# Nanobody variants against an actinomycete cupin domain

The target is a cupin domain-containing protein from Actinomycetota.

Target sequence: MKFEFVTGAPISEEQALREAAEMGLHAIAYDHQQTEDSEVHFHEFNVNIWLISGEAAFATPDGEIYEAKSGCRLSAPAGWLHQELISPTHRLVLGTNIPASEWTQPIDKTEPGMLRA

Starting nanobody, numbered sequentially: QVQLQESGGGLVQAGGSLRLSCAASGRTFSDLSMGWFRQAPGKEREFVATISDSGVFTYYTDSVKGRFTISRDNAKNTVYLQMNSLKPDDTAVYYCAANASEVRRLTKVSDADYWGQGTQVTVSS

The predicted pose of the binder on its target:
Amino acid sequence: MKFEFVTGAPISEEQALREAAEMGLHAIAYDHQQTEDSEVHFHEFNVNIWLISGEAAFATPDGEIYEAKSGCRLSAPAGWLHQELISPTHRLVLGTNIPASEWTQPIDKTEPGMLRA
Amino acid sequence: QVQLQESGGGLVQAGGSLRLSCAASGRTFSDLSMGWFRQAPGKEREFVATISDSGVFTYYTDSVKGRFTISRDNAKNTVYLQMNSLKPDDTAVYYCAANASEVRRLTKVSDADYWGQGTQVTVSS
Repeated sequence: MKFEFVTGAPISEEQALREAAEMGLHAIAYDHQQTEDSEVHFHEFNVNIWLISGEAAFATPDGEIYEAKSGCRLSAPAGWLHQELISPTHRLVLGTNIPASEWTQPIDKTEPGMLRA
Repeated sequence: QVQLQESGGGLVQAGGSLRLSCAASGRTFSDLSMGWFRQAPGKEREFVATISDSGVFTYYTDSVKGRFTISRDNAKNTVYLQMNSLKPDDTAVYYCAANASEVRRLTKVSDADYWGQGTQVTVSS
């Protein structure tokens, strides 16, 4: 699995949750606003993101900046480095291969020894 | 199959203002990220400002922050660069650029799919 980012037609939260379920993912929907650029970090789990509404910006390790909008999908493996950039409120579905009850803190990891894949 | 045409360049005294316009035709303008680049004599073309297709995200090179404002009017298929507090170092040919990659920020020459012909801006001291 590697980072992939795809545009598409707007998708409803209900449809995104169904897609996540069909993929066998643990999924939740929520609103997020990024008020400051994050640190560069990774997660201990694979992520799949459906952007439902609003717009969000993030940076990848090669220095590219993505400006996602409704209908965009993202997938990335555990350990993928990225940085969330200042963005207005947006709604997303997050699907992961590890249920949230099993995630260790901090969820946003910055040191390589935190990866358990 | 996108055509970009700049206007509004000219000669202005230091401290003055100019507004550049770039009219786009050929493809749905609201799908394009738009930007301005400039090239001074003997230098490489450099990024100045960019605006996302929705207008939600704008970004500027450090030397123009607070002085230049990029904006767009999707009803007129036009992007603008308002240039205030101009300095002699702003003297350059200014190019309008567009990127049909709906999601990648237009900040490098290699990001641009379409270019205008350029308009000269000359700032006298």

All structures and binding effects described here are model predictions, untested by experiment.

## D53Y, F57P and R104W

In the binder's CDR2, Asp53 forms a salt bridge with target Lys69, and Phe57 rests against target Glu55, Ala56, Ala57, Glu67, Ser87 and Pro88. In CDR3, Arg104 lies along target Tyr66 and pairs with Glu64. Replacing them with tyrosine, proline and tryptophan, respectively, lowers predicted affinity, so the starting design remains the running best. The variant cannot be placed reliably, and no single swap can be blamed.

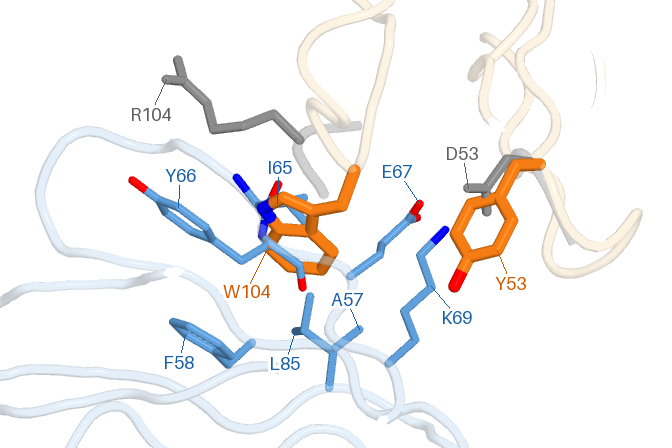
R104W and D53Y superimposed on the earlier pose near target Tyr66, Glu67 and Lys69, with old side chains gray, new ones orange and target residues blue. The close-ups each come from a single predicted structure, whose polar contacts are dashed; the text goes by what most predictions agree on, which may be fewer bonds.

## F57W

Here only binder Phe57 changes, on its patch around target Ala56, Ala57 and Pro88. Predicted affinity decreases, and the swap is dropped. The binding position is uncertain, but tryptophan may be too bulky for the site.

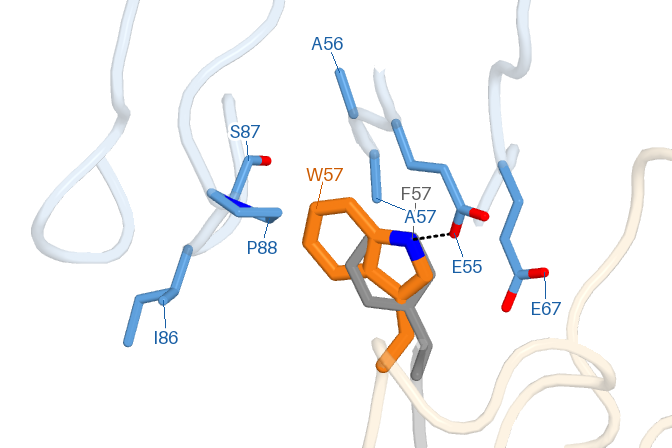
F57W beside target Ala56, Ala57 and Pro88.

## S54R, V103R and R104F

Binder Ser54 hydrogen-bonds to target Glu55, Val103 touches target Phe5 and Thr7 and bonds backbone to backbone with Glu67, and Arg104 pairs with target Glu64. With all three replaced, predicted affinity falls and the starting design stays. No dependable pose emerges, although phenylalanine necessarily forfeits the salt bridge.

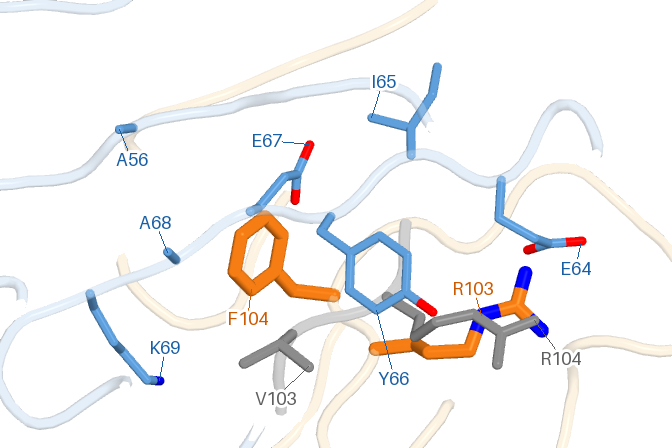
R104F and V103R superimposed on the earlier pose near target Glu64, Tyr66 and Glu67.

## E102D and R105K

In CDR3, Glu102 grazes target Thr7 and Lys69, while Arg105 forms a salt bridge with target Glu67 and meets Ile65 through both backbone and side chain. Both swaps preserve charge, yet predicted affinity decreases and neither is kept. The pose is too uncertain to show why.

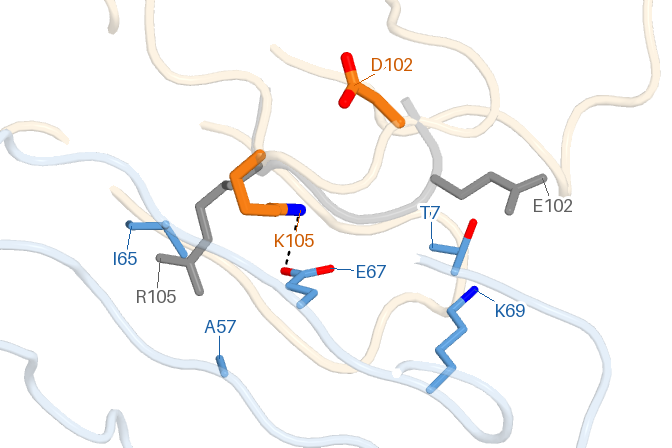
R105K and E102D near target Thr7, Ile65 and Glu67.

## S54G

This swap removes the binder hydroxyl that bonds to target Glu55. Predicted affinity falls, so serine stays. The model finds no trustworthy pose; the lost bond or a looser CDR2 could be responsible.

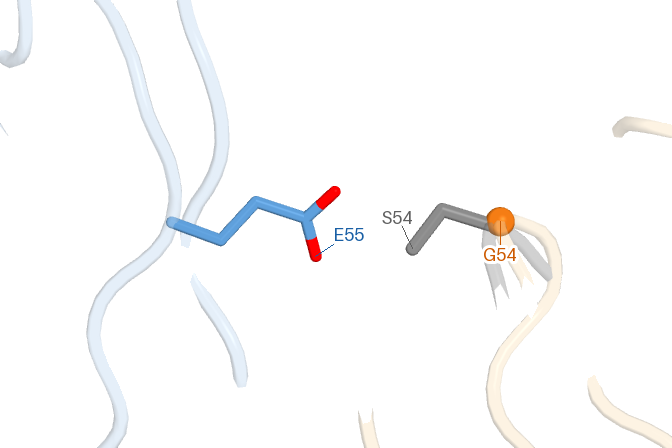
S54G superimposed on the earlier pose beside target Glu55.

## V103G

Binder Val103 leans on target Phe5 and Thr7 while its backbone bonds to that of Glu67. With glycine, predicted affinity rises, and this variant becomes the running best. The backbone bond survives without the side-chain contacts. Glycine may let CDR3 settle more easily against the target strand.

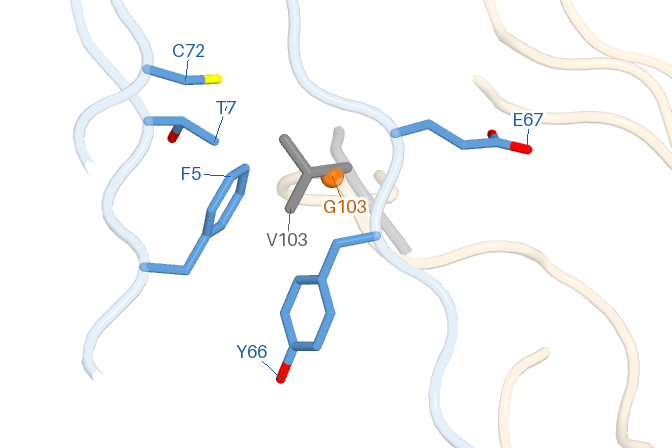
V103G near target Phe5, Thr7 and Glu67.

## N99L, R105M and V109E

CDR3 residues Asn99 and Val109 have no lasting target contact, whereas Arg105 engages target Ile65 and Glu67. Predicted affinity increases sharply, and all three swaps enter the running best.

Met105 keeps the backbone bond and packing with target Ile65 but gives up Glu67, which now bonds to binder Ser52 and lies close to the like-charged binder Asp53. The binder's Ser54 loses target Glu55, and its Lys108 loses the salt bridge to target Glu64. Methionine may suit the nonpolar Ile65 while freeing Glu67 for CDR2. Leu99 and Glu109 make no steady contact but could influence loop shape, so the credit remains shared.

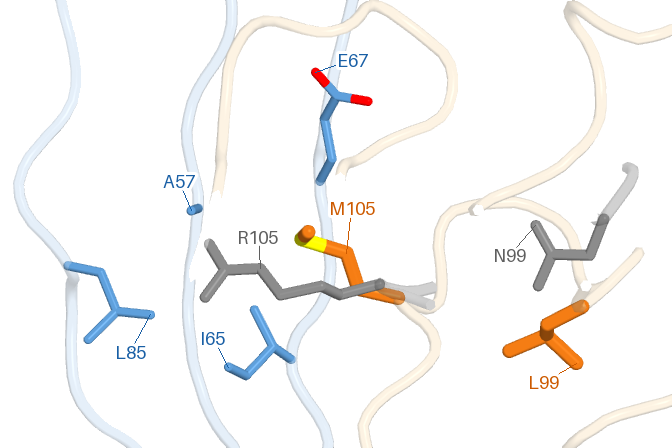
R105M and N99L with target Ile65, Glu67 and Leu85.

## S52N and V56N

In CDR2, Ser52 bonds to target Glu67, and Val56 sits against target Glu55 and Pro88. Two asparagines bring a steep fall in predicted affinity and are discarded. Asn52 still holds Glu67, while Asn56 trades its packing for a hydrogen bond to Glu55. Binder Ser54 loses a bond to Glu67, and Thr107 gains one to the target's Gly63 backbone. The new polar contacts may compensate poorly for lost packing.

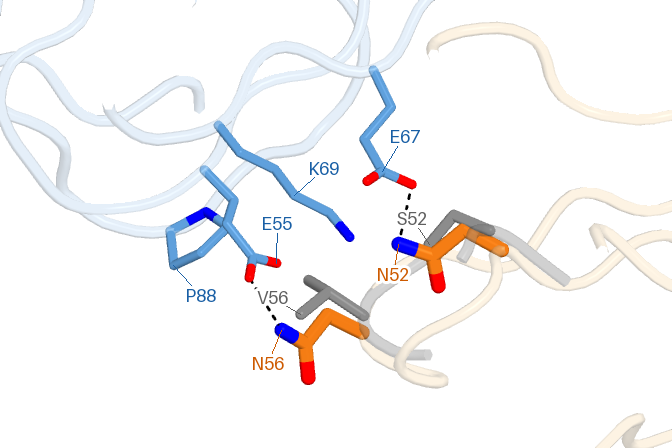
V56N and S52N near target Glu55, Glu67 and Pro88.

## D53S and R104K

Binder Asp53 pairs with target Lys69 but sits near the negative Glu67; binder Arg104 contacts target Glu64 and Tyr66. Predicted affinity rises, and the running best takes both swaps.

Ser53 hydrogen-bonds to both Glu67 and Lys69, and the binder backbone at positions 53 and 54 also bonds to Glu67. Lys104 reproduces the arginine's contacts, and binder Lys108 regains Glu64. Relief of charge repulsion is a plausible explanation, though neither swap is tested alone.

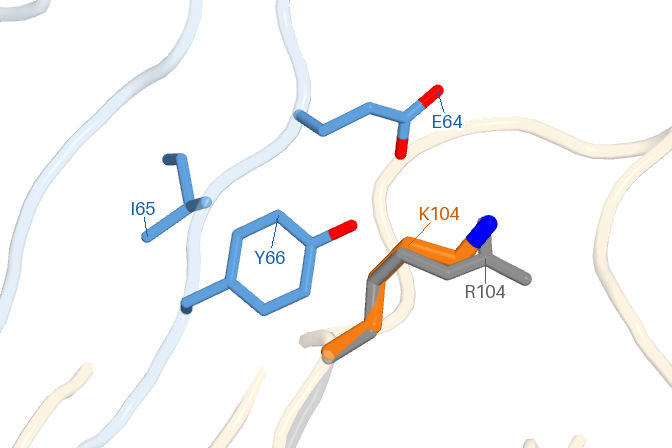
R104K beside target Glu64, Ile65 and Tyr66.

## S53I, F57Y and G103S

Binder Ser53 bonds to target Glu67 and Lys69, Phe57 covers the target patch around Ala56, and Gly103 holds the target's Glu67 backbone. The combined swaps cause a large decrease in predicted affinity and are not retained. No reliable pose is available, though isoleucine cannot supply the serine's side-chain bonds.

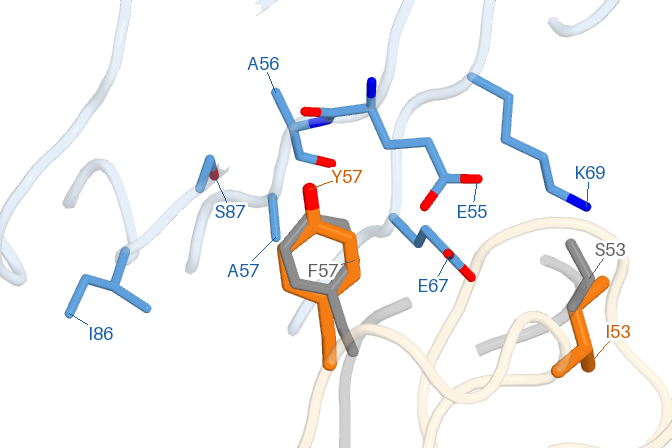
F57Y and S53I near target Ala56, Glu67 and Lys69.

## S30Q, G103F and K108H

Ser30 in CDR1 brushes target Lys69, Gly103 bonds to the target's Glu67 backbone, and binder Lys108 reaches target Glu64 and the Asp62 backbone. Predicted affinity falls, leaving the running best unchanged.

Gln30 makes no persistent contact. Phe103 keeps the backbone bond and adds packing against target Phe5, Thr7 and Tyr66, while His108 shifts to target Gly63. Binder Ser53 and Ser54 lose bonds to Glu67, and Glu102 loses the target's Thr7 backbone. These losses, with the missing salt bridge, may outweigh the added contacts.

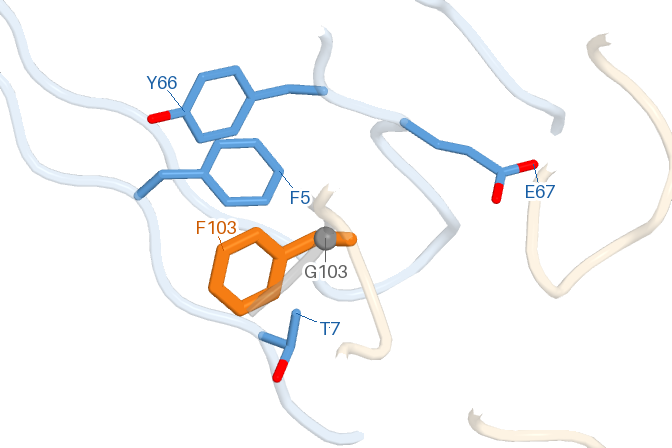
G103F among target Phe5, Thr7, Tyr66 and Glu67.

## F57Y

This swap adds only a hydroxyl to the binder ring lying between target Ala57 and Pro88. Predicted affinity decreases sharply, so phenylalanine remains. Tyr57 bonds to target Ser87 and the Glu55 backbone but no longer touches Pro88. Binder Val56 also loses its packing, and Glu102 its bond to the target's Thr7 backbone. Accommodating the hydroxyl probably displaces CDR2; as with tryptophan, a larger side chain seems to fit poorly.

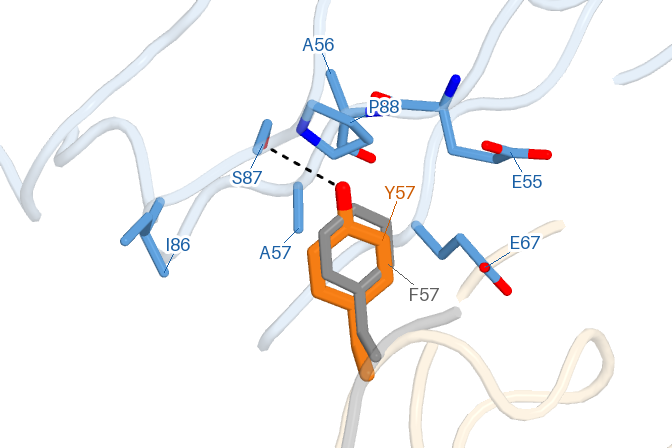
F57Y near target Glu55, Ser87 and Pro88.

## S54D

Binder Ser54 bonds to target Glu67 through its side chain and backbone. Aspartate produces a large fall in predicted affinity and is set aside. It gains a salt bridge to target Lys69 but sits near both Glu55 and Glu67. Repulsion probably unsettles the loop, since binder Ser52, Ser53 and Val56 also lose contacts.

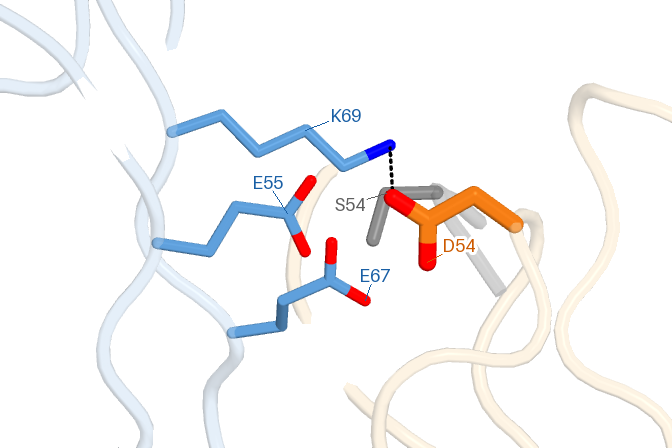
S54D among target Glu55, Glu67 and Lys69.

## E102S, G103V and T107D

In CDR3, Glu102 bonds to target Thr7, Gly103 bonds to the target's Glu67 backbone, and Thr107 lightly touches target Gly63 and Ile65. Predicted affinity falls steeply, and the running best stands. The pose is unresolved. Restoring valine reverses an earlier favorable swap, but the other two may contribute.

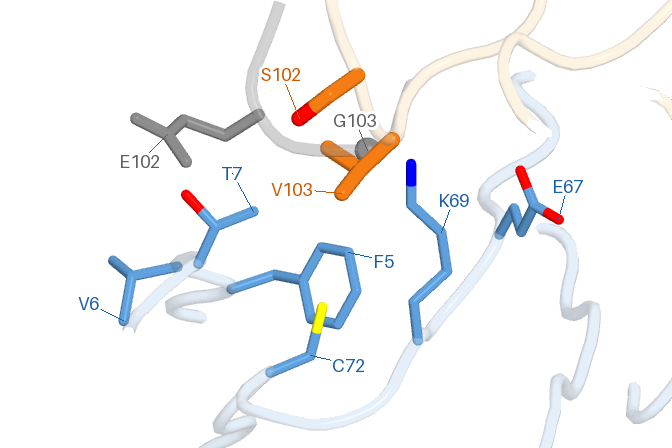
G103V and E102S near target Phe5, Thr7 and Glu67.

## E102N

Binder Glu102 bonds to both the side chain and backbone of target Thr7. With asparagine, predicted affinity is essentially unchanged, and glutamate is kept. Asn102 loses the backbone bond but still bonds to and rests against Thr7, suggesting that negative charge is dispensable here.

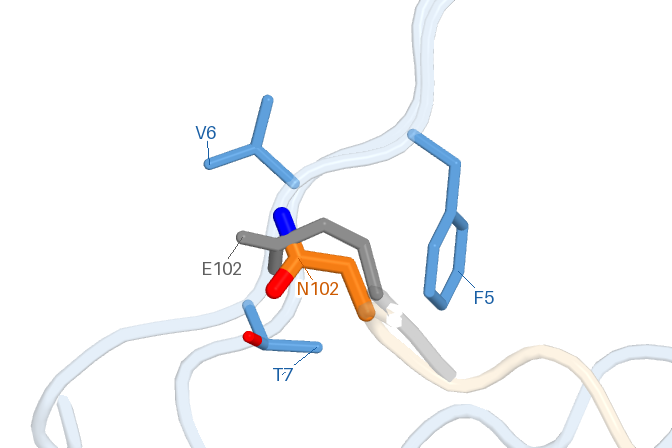
E102N beside target Phe5, Val6 and Thr7.

## The resulting design

The best design overall carries D53S, N99L, V103G, R104K, R105M and V109E. Its predicted affinity is far above that of the starting design, and its interface is modelled with confidence.

Final sequence: QVQLQESGGGLVQAGGSLRLSCAASGRTFSDLSMGWFRQAPGKEREFVATISSSGVFTYYTDSVKGRFTISRDNAKNTVYLQMNSLKPDDTAVYYCAALASEGKMLTKESDADYWGQGTQVTVSS

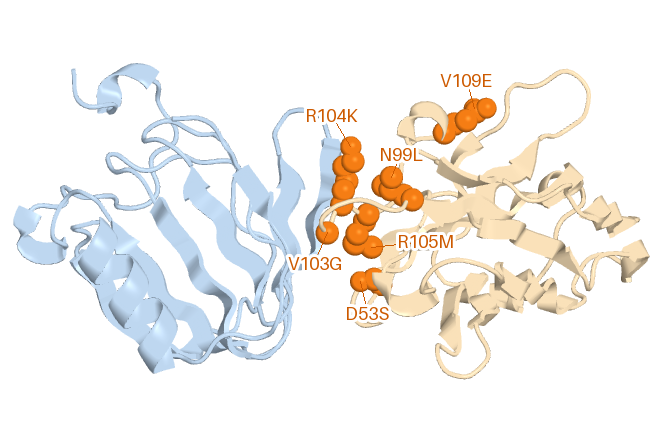
The final complex, with the target pale blue, the binder pale orange and side chains that differ from the start as orange spheres.

## What the target wants from a binder

The predictions favor a binder built around the target strand from Glu64 to Glu67. In CDR2, small neutral hydrogen-bond donors, serines at 52, 53 and 54, surround target Glu67. Binder Val56 and Phe57 supply nonpolar packing near target Pro88, and Tyr59 rests on target Ile65 and Leu85.

In CDR3, the predictions favor glycine at 103 and, within the combinations tried, methionine at 105; both pair with the target strand through their backbones. Positive side chains at 104 and 108 complement target Glu64, while position 102 accepts glutamate or asparagine against target Thr7.

The predictions argue against acidic residues at binder position 54 and probably 53, removal of the Ser54 side chain, and larger rings at 57. Polar replacement of Val56 and added bulk at 103 also look unfavorable, although those swaps appear only in combination. An extra hydrogen bond or salt bridge offers no predicted benefit in the variants where it comes with disrupted CDR2 contacts.